The binder covers a mixed surface on a DUF4440 domain-containing protein from Bacillales: strands and adjoining helices bearing both hydrophobic and charged side chains, and loops that offer backbone groups for hydrogen bonding. The binder is a nanobody, and each chain is numbered sequentially, without an antibody numbering scheme. All structures here are computed models, and all binding outcomes are predictions drawn from them.

Target: MNSESSLKEHLCHLEEKLLKPEIRSSQTELNNLLADNFFEIGSSGKMLYKENGIGEKGIGLVEMTLSDFEIHPLSEDIVLTTYRIFDEIKNQHSLRSSIWKLKNDRWQMSFHQGTKTSDSQ

Starting nanobody: EVQLLESGGGEVQPGGSLRLSCAASGSTFSDYDMSWYRQAPGKQREWVSTILSDGNTNYAESVKGRFTISRDNAKNTLYLQMSSLRAEDTAVYYCARYEDPDGDHLLWYQYWGQGTLVTVKP

Modelled complex:
Amino acid sequence: MNSESSLKEHLCHLEEKLLKPEIRSSQTELNNLLADNFFEIGSSGKMLYKENGIGEKGIGLVEMTLSDFEIHPLSEDIVLTTYRIFDEIKNQHSLRSSIWKLKNDRWQMSFHQGTKTSDSQ
Amino acid sequence: EVQLLESGGGEVQPGGSLRLSCAASGSTFSDYDMSWYRQAPGKQREWVSTILSDGNTNYAESVKGRFTISRDNAKNTLYLQMSSLRAEDTAVYYCARYEDPDGDHLLWYQYWGQGTLVTVKP
């Protein structure tokens, strides 16, 4: 087993955790997965920051399916992930990019960007 | 910041009907996607139905054909018409407004109302 295949499975698991209701409704779990300096950019060009995005009851609940997950290691401690999300609530596809960084033996997401798209191309 | 107030809950027999309302205060109601969620004791809050700002509707499989979501943008009000109610529909029902018009952010959240209790007696 190469370490990249094990890393891919682990980061895919973390991305899937961020879709779960129990994770999304927990400030503690979100703080474990998101870096302190986390920020993101959406399709409209709006930027959101961790300090402005997590409410008292966490973040919004979703019904999403993750597919086409790939990792793109940039260094030993920095990985770009790319994947597709289908949002069942809104009937909408998007492509996502995330930067994960390893710090103190913990992977945390420091950046996320989403781009709306049509059904699979 | 936005205030959402649910009403219309109560006790009902199996097979009965209820209509829930959610009054929204504040800004431009028509620009937002709106949802109903529910939470039974000891369970996680679960999605019931959504009406998008463009009027399109989606339903959880468990309520399709029994529940109808609608909105009146002139009155800033969201509705859920529930029929053919079952014991498993017993829950606190919550109105939610989505605060991510792009729909592709991670850090988006719903504002929630206080909830209205629906009890379907066995």

Each trial replaces binder residues in the working design, the best so far, and is compared with it.

Suppose Thr50→Tyr were present. Would the nanobody become a poorer binder?

Prediction: Yes, a far poorer one. In CDR2, Thr50 rests against target Ile89. With tyrosine, the model finds no reliable placement for the binder, so the new contacts are unknown. The ring may be too large for this spot.

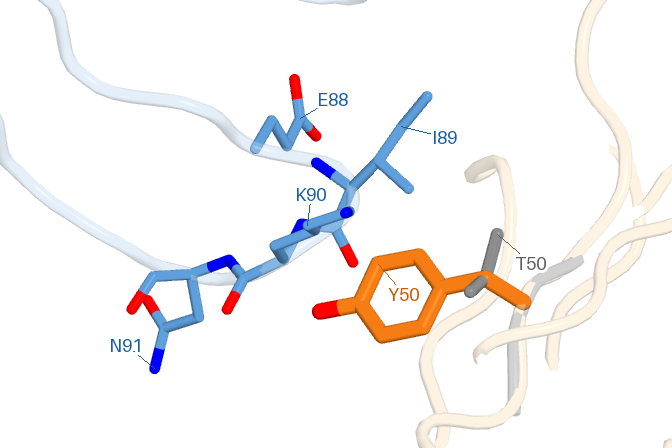
Thr50→Tyr, overlaid on the earlier pose near target Glu88, Ile89 and Lys90, with the old side chain gray, the new one orange and target residues blue. Each close-up shows one of several predicted models, with close polar atoms joined by dashes; a bond that most other predictions lack is treated as absent in the text.

What is Tyr109→Leu likely to do to binding?

Prediction: Likely nothing. This CDR3 tyrosine only grazes target Gly60, and leucine makes similarly faint contact around target Gly53 and Ile54. Neither seems to contribute much, and tyrosine stays.

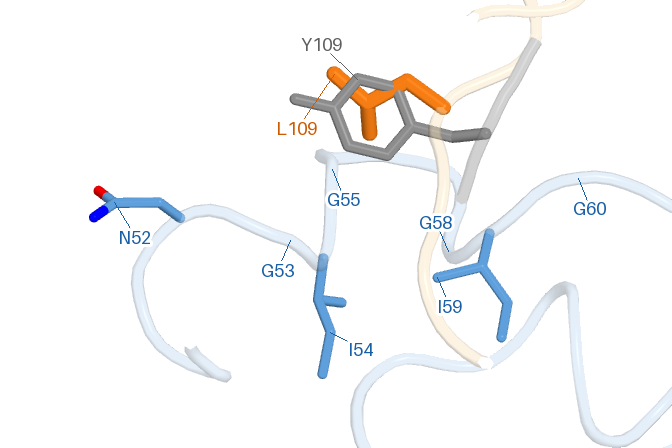
Tyr109→Leu beside target Gly53, Ile54 and Gly60.

At your best estimate, does Asp33→Ile + Asn58→Ser strengthen, weaken or preserve binding?

Prediction: Weakens it greatly. In CDR1, isoleucine still touches target Lys90 but cannot form aspartate's salt bridge. In CDR2, serine keeps the hydrogen bond to the backbone of target Ile89 but loses asparagine's packing there. Either loss could be responsible.

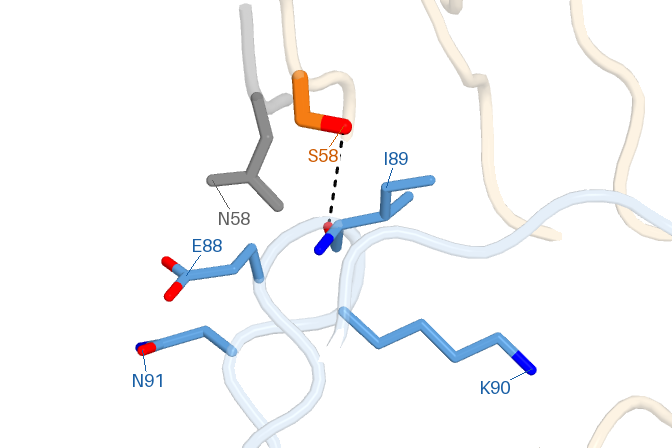
Asn58→Ser beside target Glu88, Ile89 and Lys90.

Suppose Tyr98→Arg were present. Would binding suffer?

Prediction: No, it improves. The CDR3 tyrosine lies against target Ile89 and Lys90. Arginine keeps the Lys90 contact and adds a salt bridge to target Asp87, a plausible source of the gain. Arg98 enters the working design.

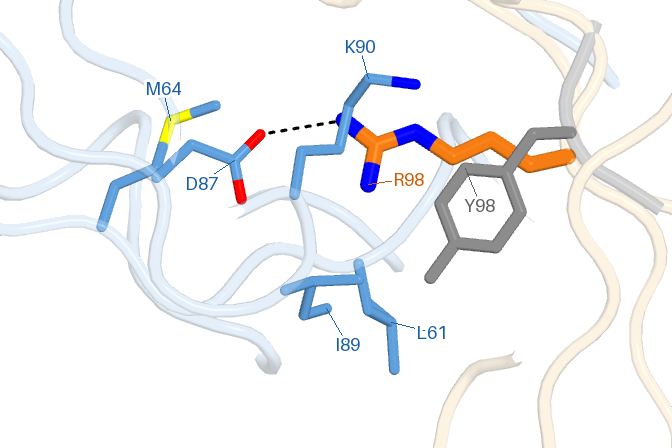
Tyr98→Arg with target Asp87, Ile89 and Lys90.

What is Asp100→Glu likely to do to binding?

Prediction: Likely nothing. Asp100 in CDR3 just brushes target Lys90. The longer glutamate brings its negative charge near target Asp87, while binder Asp102 gains a hydrogen bond to the backbone of target Ser43. These effects may cancel, and aspartate stays.

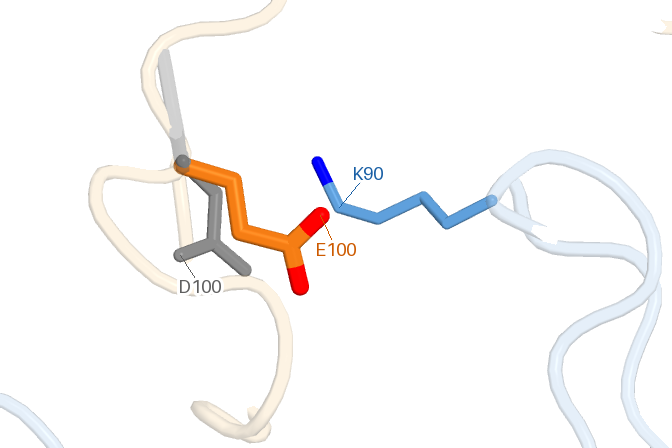
Asp100→Glu near target Lys90.

Would you estimate that Trp108→Ala strengthens, weakens or preserves binding?

Prediction: Preserves it. Alanine gives up this CDR3 tryptophan's packing against target Gly60, Leu61 and Val62, but the backbone-to-backbone hydrogen bond with Gly60 survives. The large ring appears dispensable, although without a gain the replacement is not adopted.

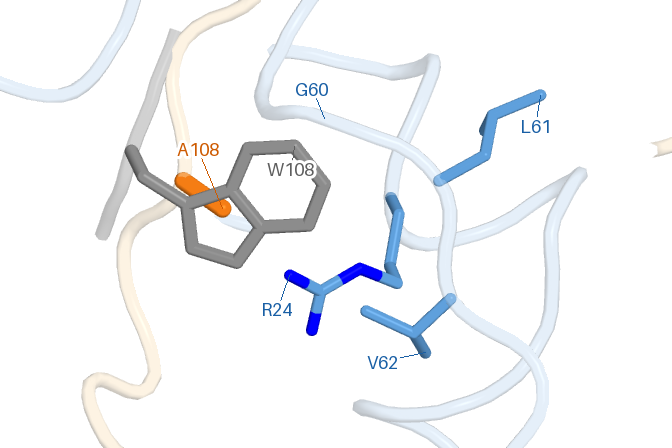
Trp108→Ala beside target Gly60, Leu61 and Val62.

Suppose Leu106→Pro were present. Would this be a poorer binder?

Prediction: Yes, much poorer. Leu106 in CDR3 nestles among target Leu18, Leu34, Phe38 and His112, and its backbone hydrogen-bonds to target Arg24 and Glu40. Proline retains some packing and the Arg24 bond but loses the bond to Glu40. Its lack of a backbone amide hydrogen probably explains part of the damage.

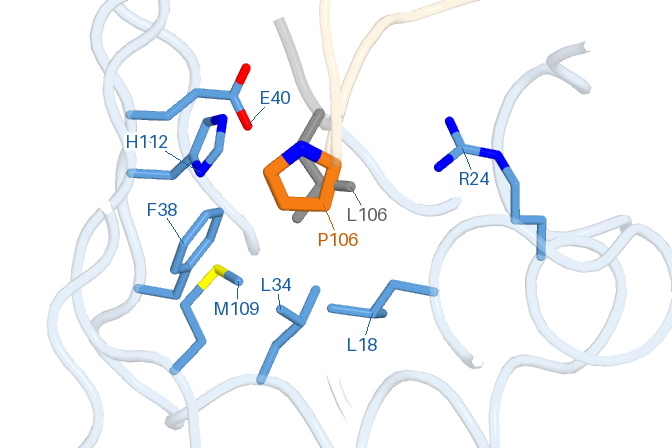
Leu106→Pro among target Arg24, Phe38, Glu40 and His112.

What is Trp108→Ile likely to do to binding?

Prediction: Likely enhance it. Isoleucine keeps the backbone bond and packing with target Gly60 while releasing target Leu61 and Val62. Binder His105 gains a hydrogen bond to target Glu40, though binder Tyr37 loses one to Leu61. Since alanine only matches tryptophan, a medium side chain may work by shedding bulk while retaining some packing. Ile108 joins Arg98 in the working design.

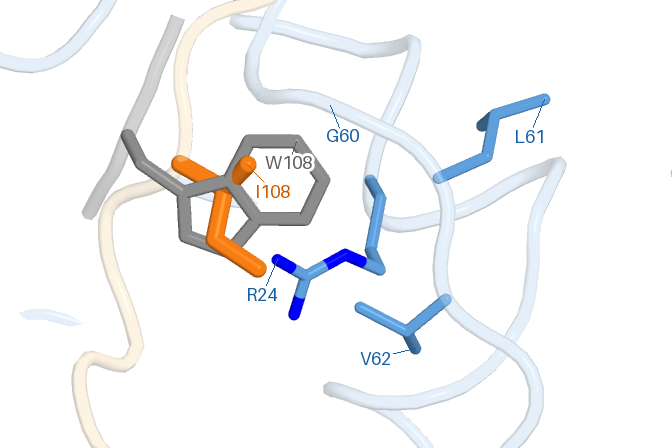
Trp108→Ile beside target Gly60, Leu61 and Val62.

At your best estimate, does Leu52→Ser + Gly103→Leu strengthen, weaken or preserve binding?

Prediction: Weakens it sharply. Serine in CDR2 loses leucine's contact with target Lys90. The new CDR3 leucine presses on that lysine, which glycine hardly reaches, but neighboring binder Asp102 loses packing against target Gly42 and Ser44. Lost CDR2 contact or a disturbed CDR3 could each explain the drop.

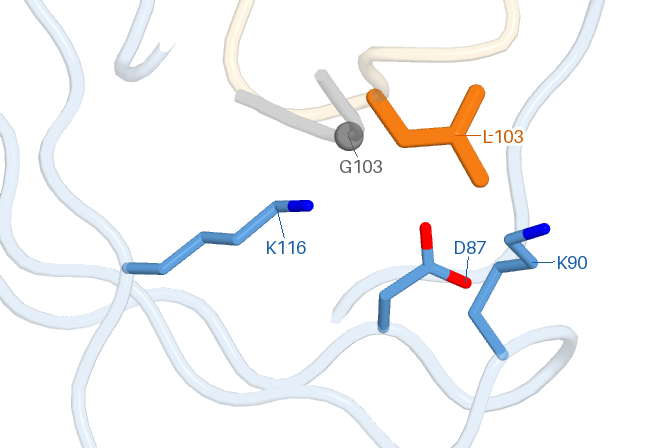
Gly103→Leu near target Asp87, Lys90 and Lys116.

Suppose Leu107→His + Gln110→Tyr were present. Would binding be poorer?

Prediction: Yes, far poorer. Leu107 in CDR3 contacts target Phe38, Glu40, Leu48, Tyr49 and Gly53, with a backbone bond to Glu40. The more polar histidine merely skims Leu48. Tyrosine at 110 preserves glutamine's contacts with target Gly60 and Leu61, so suspicion falls on position 107, though the pairing prevents a firm verdict.

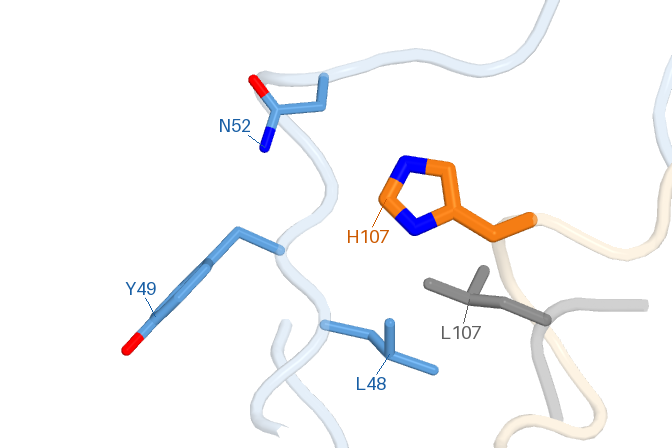
Leu107→His near target Leu48, Tyr49 and Asn52, with the old binder overlaid on the new pose.

What is Leu106→Arg likely to do to binding?

Prediction: Likely diminish it. Arginine keeps both of leucine's backbone bonds, adding a salt bridge to target Glu15 and a hydrogen bond to target Tyr83. However, it puts positive charge in a partly hydrophobic pocket near target Arg24 and Arg96, a cost that may outweigh the new bonds.

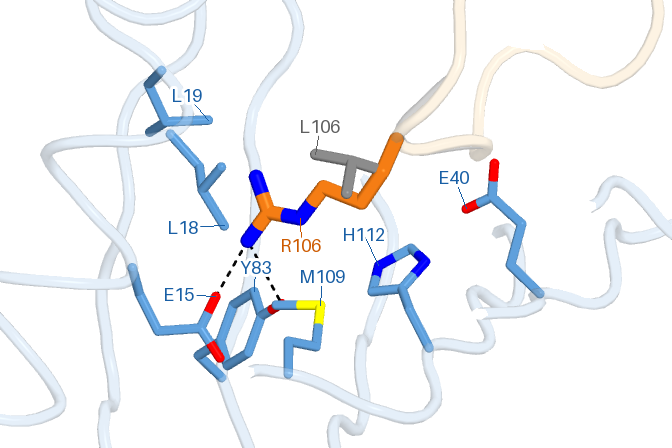
Leu106→Arg among target Glu15, Leu18, Tyr83 and His112.

Would you estimate that Asp33→Lys + Asp102→Ser strengthens, weakens or preserves binding?

Prediction: Weakens it greatly. Lysine at 33 turns a salt bridge with target Lys90 into a meeting of like charges. In CDR3, serine loses aspartate's hydrogen bonds to target Ser43, Ser44 and Lys116. Both changes look harmful, and their shares cannot be separated.

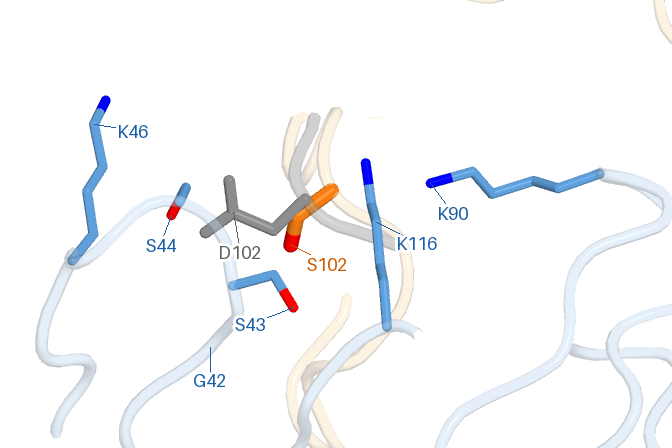
Asp102→Ser beside target Ser43, Ser44 and Lys116.

Suppose Asn56→Ser were present. Would the nanobody bind less well?

Prediction: No, about as well as before. Neither residue makes lasting contact with the target from this CDR2 position, which probably explains the indifference. Asparagine stays.

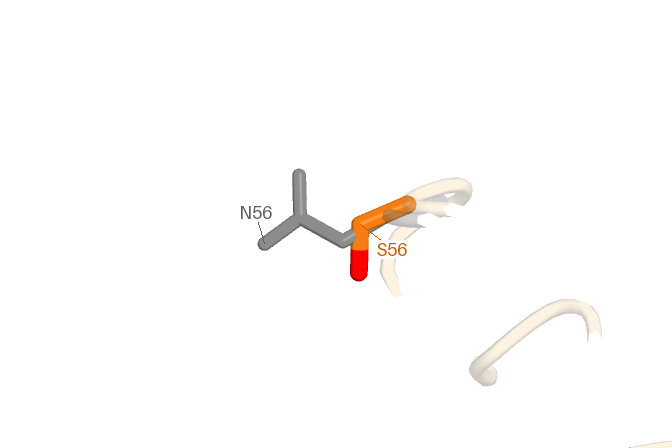
Asn56→Ser, with no target residue near enough to draw.

What is Tyr59→Ile likely to do to binding?

Prediction: Likely nothing. At this edge of CDR2, both the aromatic ring and the branched side chain make only glancing contact with target Glu88. The working design is unchanged.

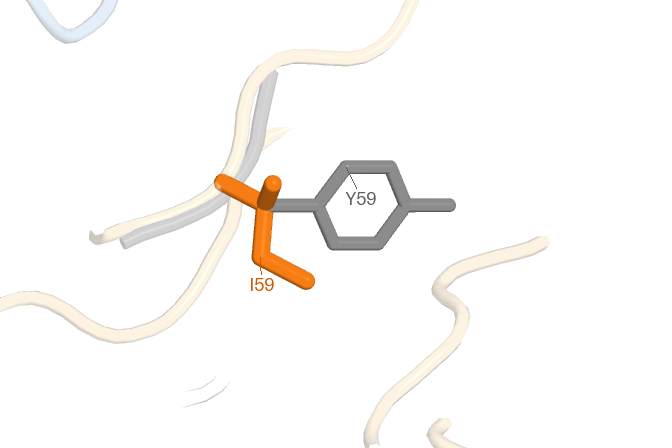
Tyr59→Ile, with no target residue in drawing range.

At your best estimate, does Tyr59→Arg strengthen, weaken or preserve binding?

Prediction: Preserves it. Arginine could in principle pair with target Glu88, but like tyrosine it scarcely reaches that residue, and no salt bridge appears. Tyrosine stays.

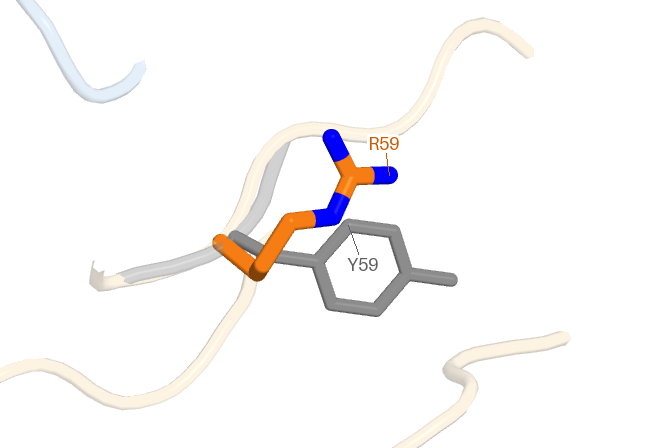
Tyr59→Arg, with no target residue close enough to show.

Suppose His105→Ser + Leu106→His were present. Would this become a poorer binder?

Prediction: No, a better one. Serine gives up the hydrogen bond from position 105 to target Glu40 and most of its packing. Histidine at 106 keeps both backbone bonds, lies against target Leu18, Met109 and His112, and adds a hydrogen bond to target Arg24. A polar ring that can remain neutral may suit this pocket better than leucine or charged arginine, but neither replacement is tested alone. Both enter the working design.

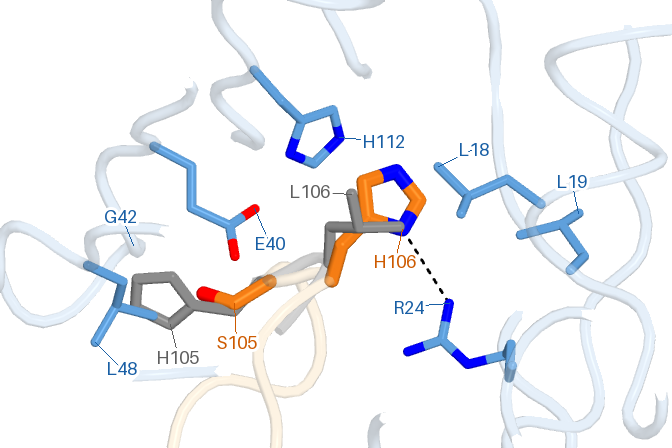
His105→Ser + Leu106→His among target Leu18, Arg24, Glu40 and His112.

What is Arg98→Pro + His106→Leu likely to do to binding?

Prediction: Likely diminish it severely. In the working design, Arg98 now hydrogen-bonds to the backbone of target Leu61 and leans on target Ile89, whereas proline holds no stable contact. Leucine at 106 keeps the backbone bonds but forfeits the extra bond to target Arg24. Both losses may count, and proline may also distort CDR3.

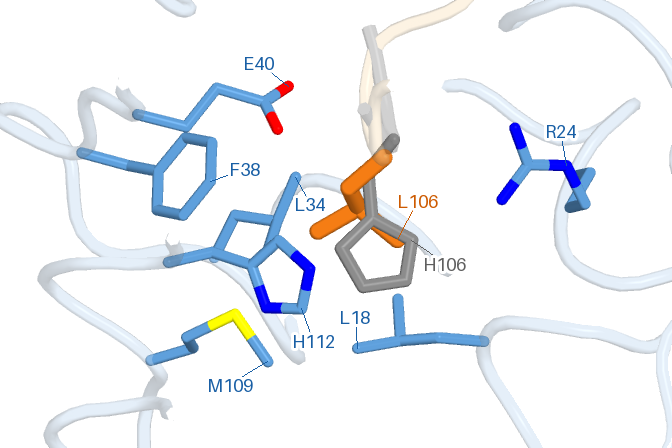
His106→Leu among target Arg24, Phe38, Met109 and His112.

Would you estimate that Asp100→Glu, in the current working design, strengthens, weakens or preserves binding?

Prediction: Preserves it. Aspartate sits near the like charge of target Asp87 and bonds through its backbone to target Lys90. Glutamate forms a salt bridge with Lys90, but binder Asp33 loses its own, suggesting an even exchange. Aspartate stays.

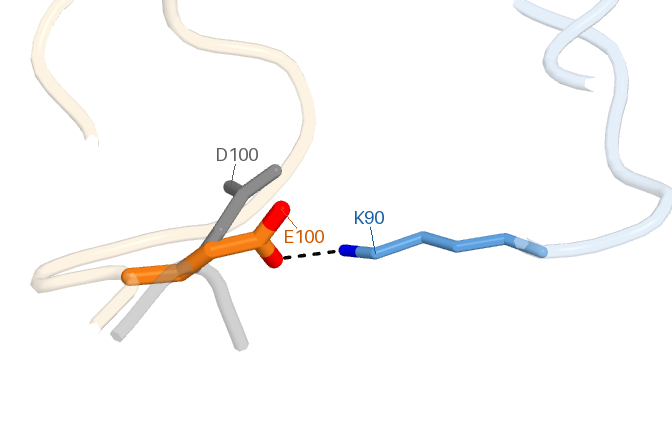
Asp100→Glu beside target Lys90.

The best design overall carries Tyr98→Arg + His105→Ser + Leu106→His + Trp108→Ile. It is predicted to bind far better than the starting nanobody, with a confidently modeled interface.

Final nanobody: EVQLLESGGGEVQPGGSLRLSCAASGSTFSDYDMSWYRQAPGKQREWVSTILSDGNTNYAESVKGRFTISRDNAKNTLYLQMSSLRAEDTAVYYCARREDPDGDSHLIYQYWGQGTLVTVKP

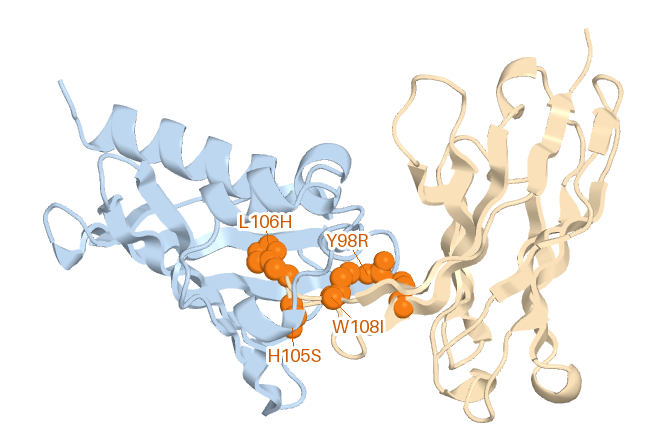
The whole final complex, with the target pale blue, the binder pale orange and side chains that differ from the start as orange spheres.

The predictions favor a binder whose CDR3 carries much of the interface, with backbone hydrogen bonds from positions 106 to 108 reaching target Arg24, Glu40 and Gly60. The preferred side chains are histidine at 106 together with serine at 105, hydrophobic leucine at 107, medium-sized isoleucine at 108 and arginine at 98. Binder Asp102 and Asp104 supply hydrogen bonds around target Ser43 and Ser44.

Outside CDR3, the favored designs hold target Ile89 and Lys90 with an acid at 33, compact threonine at 50, leucine at 52 and asparagine at 58, while framework Tyr37 and Trp112 cover target Leu61. The evidence for binder positions 33, 52, 58, 102 and 107 comes from paired replacements, so their individual importance is inferred. Positions 56, 59, 100 and 109 tolerate the replacements tried, without benefit. The predictions argue against a bulky ring at 50 and proline or arginine at 106 and, more tentatively, against proline at 98, positive charge at 33, bulk at 103 and a polar residue at 107.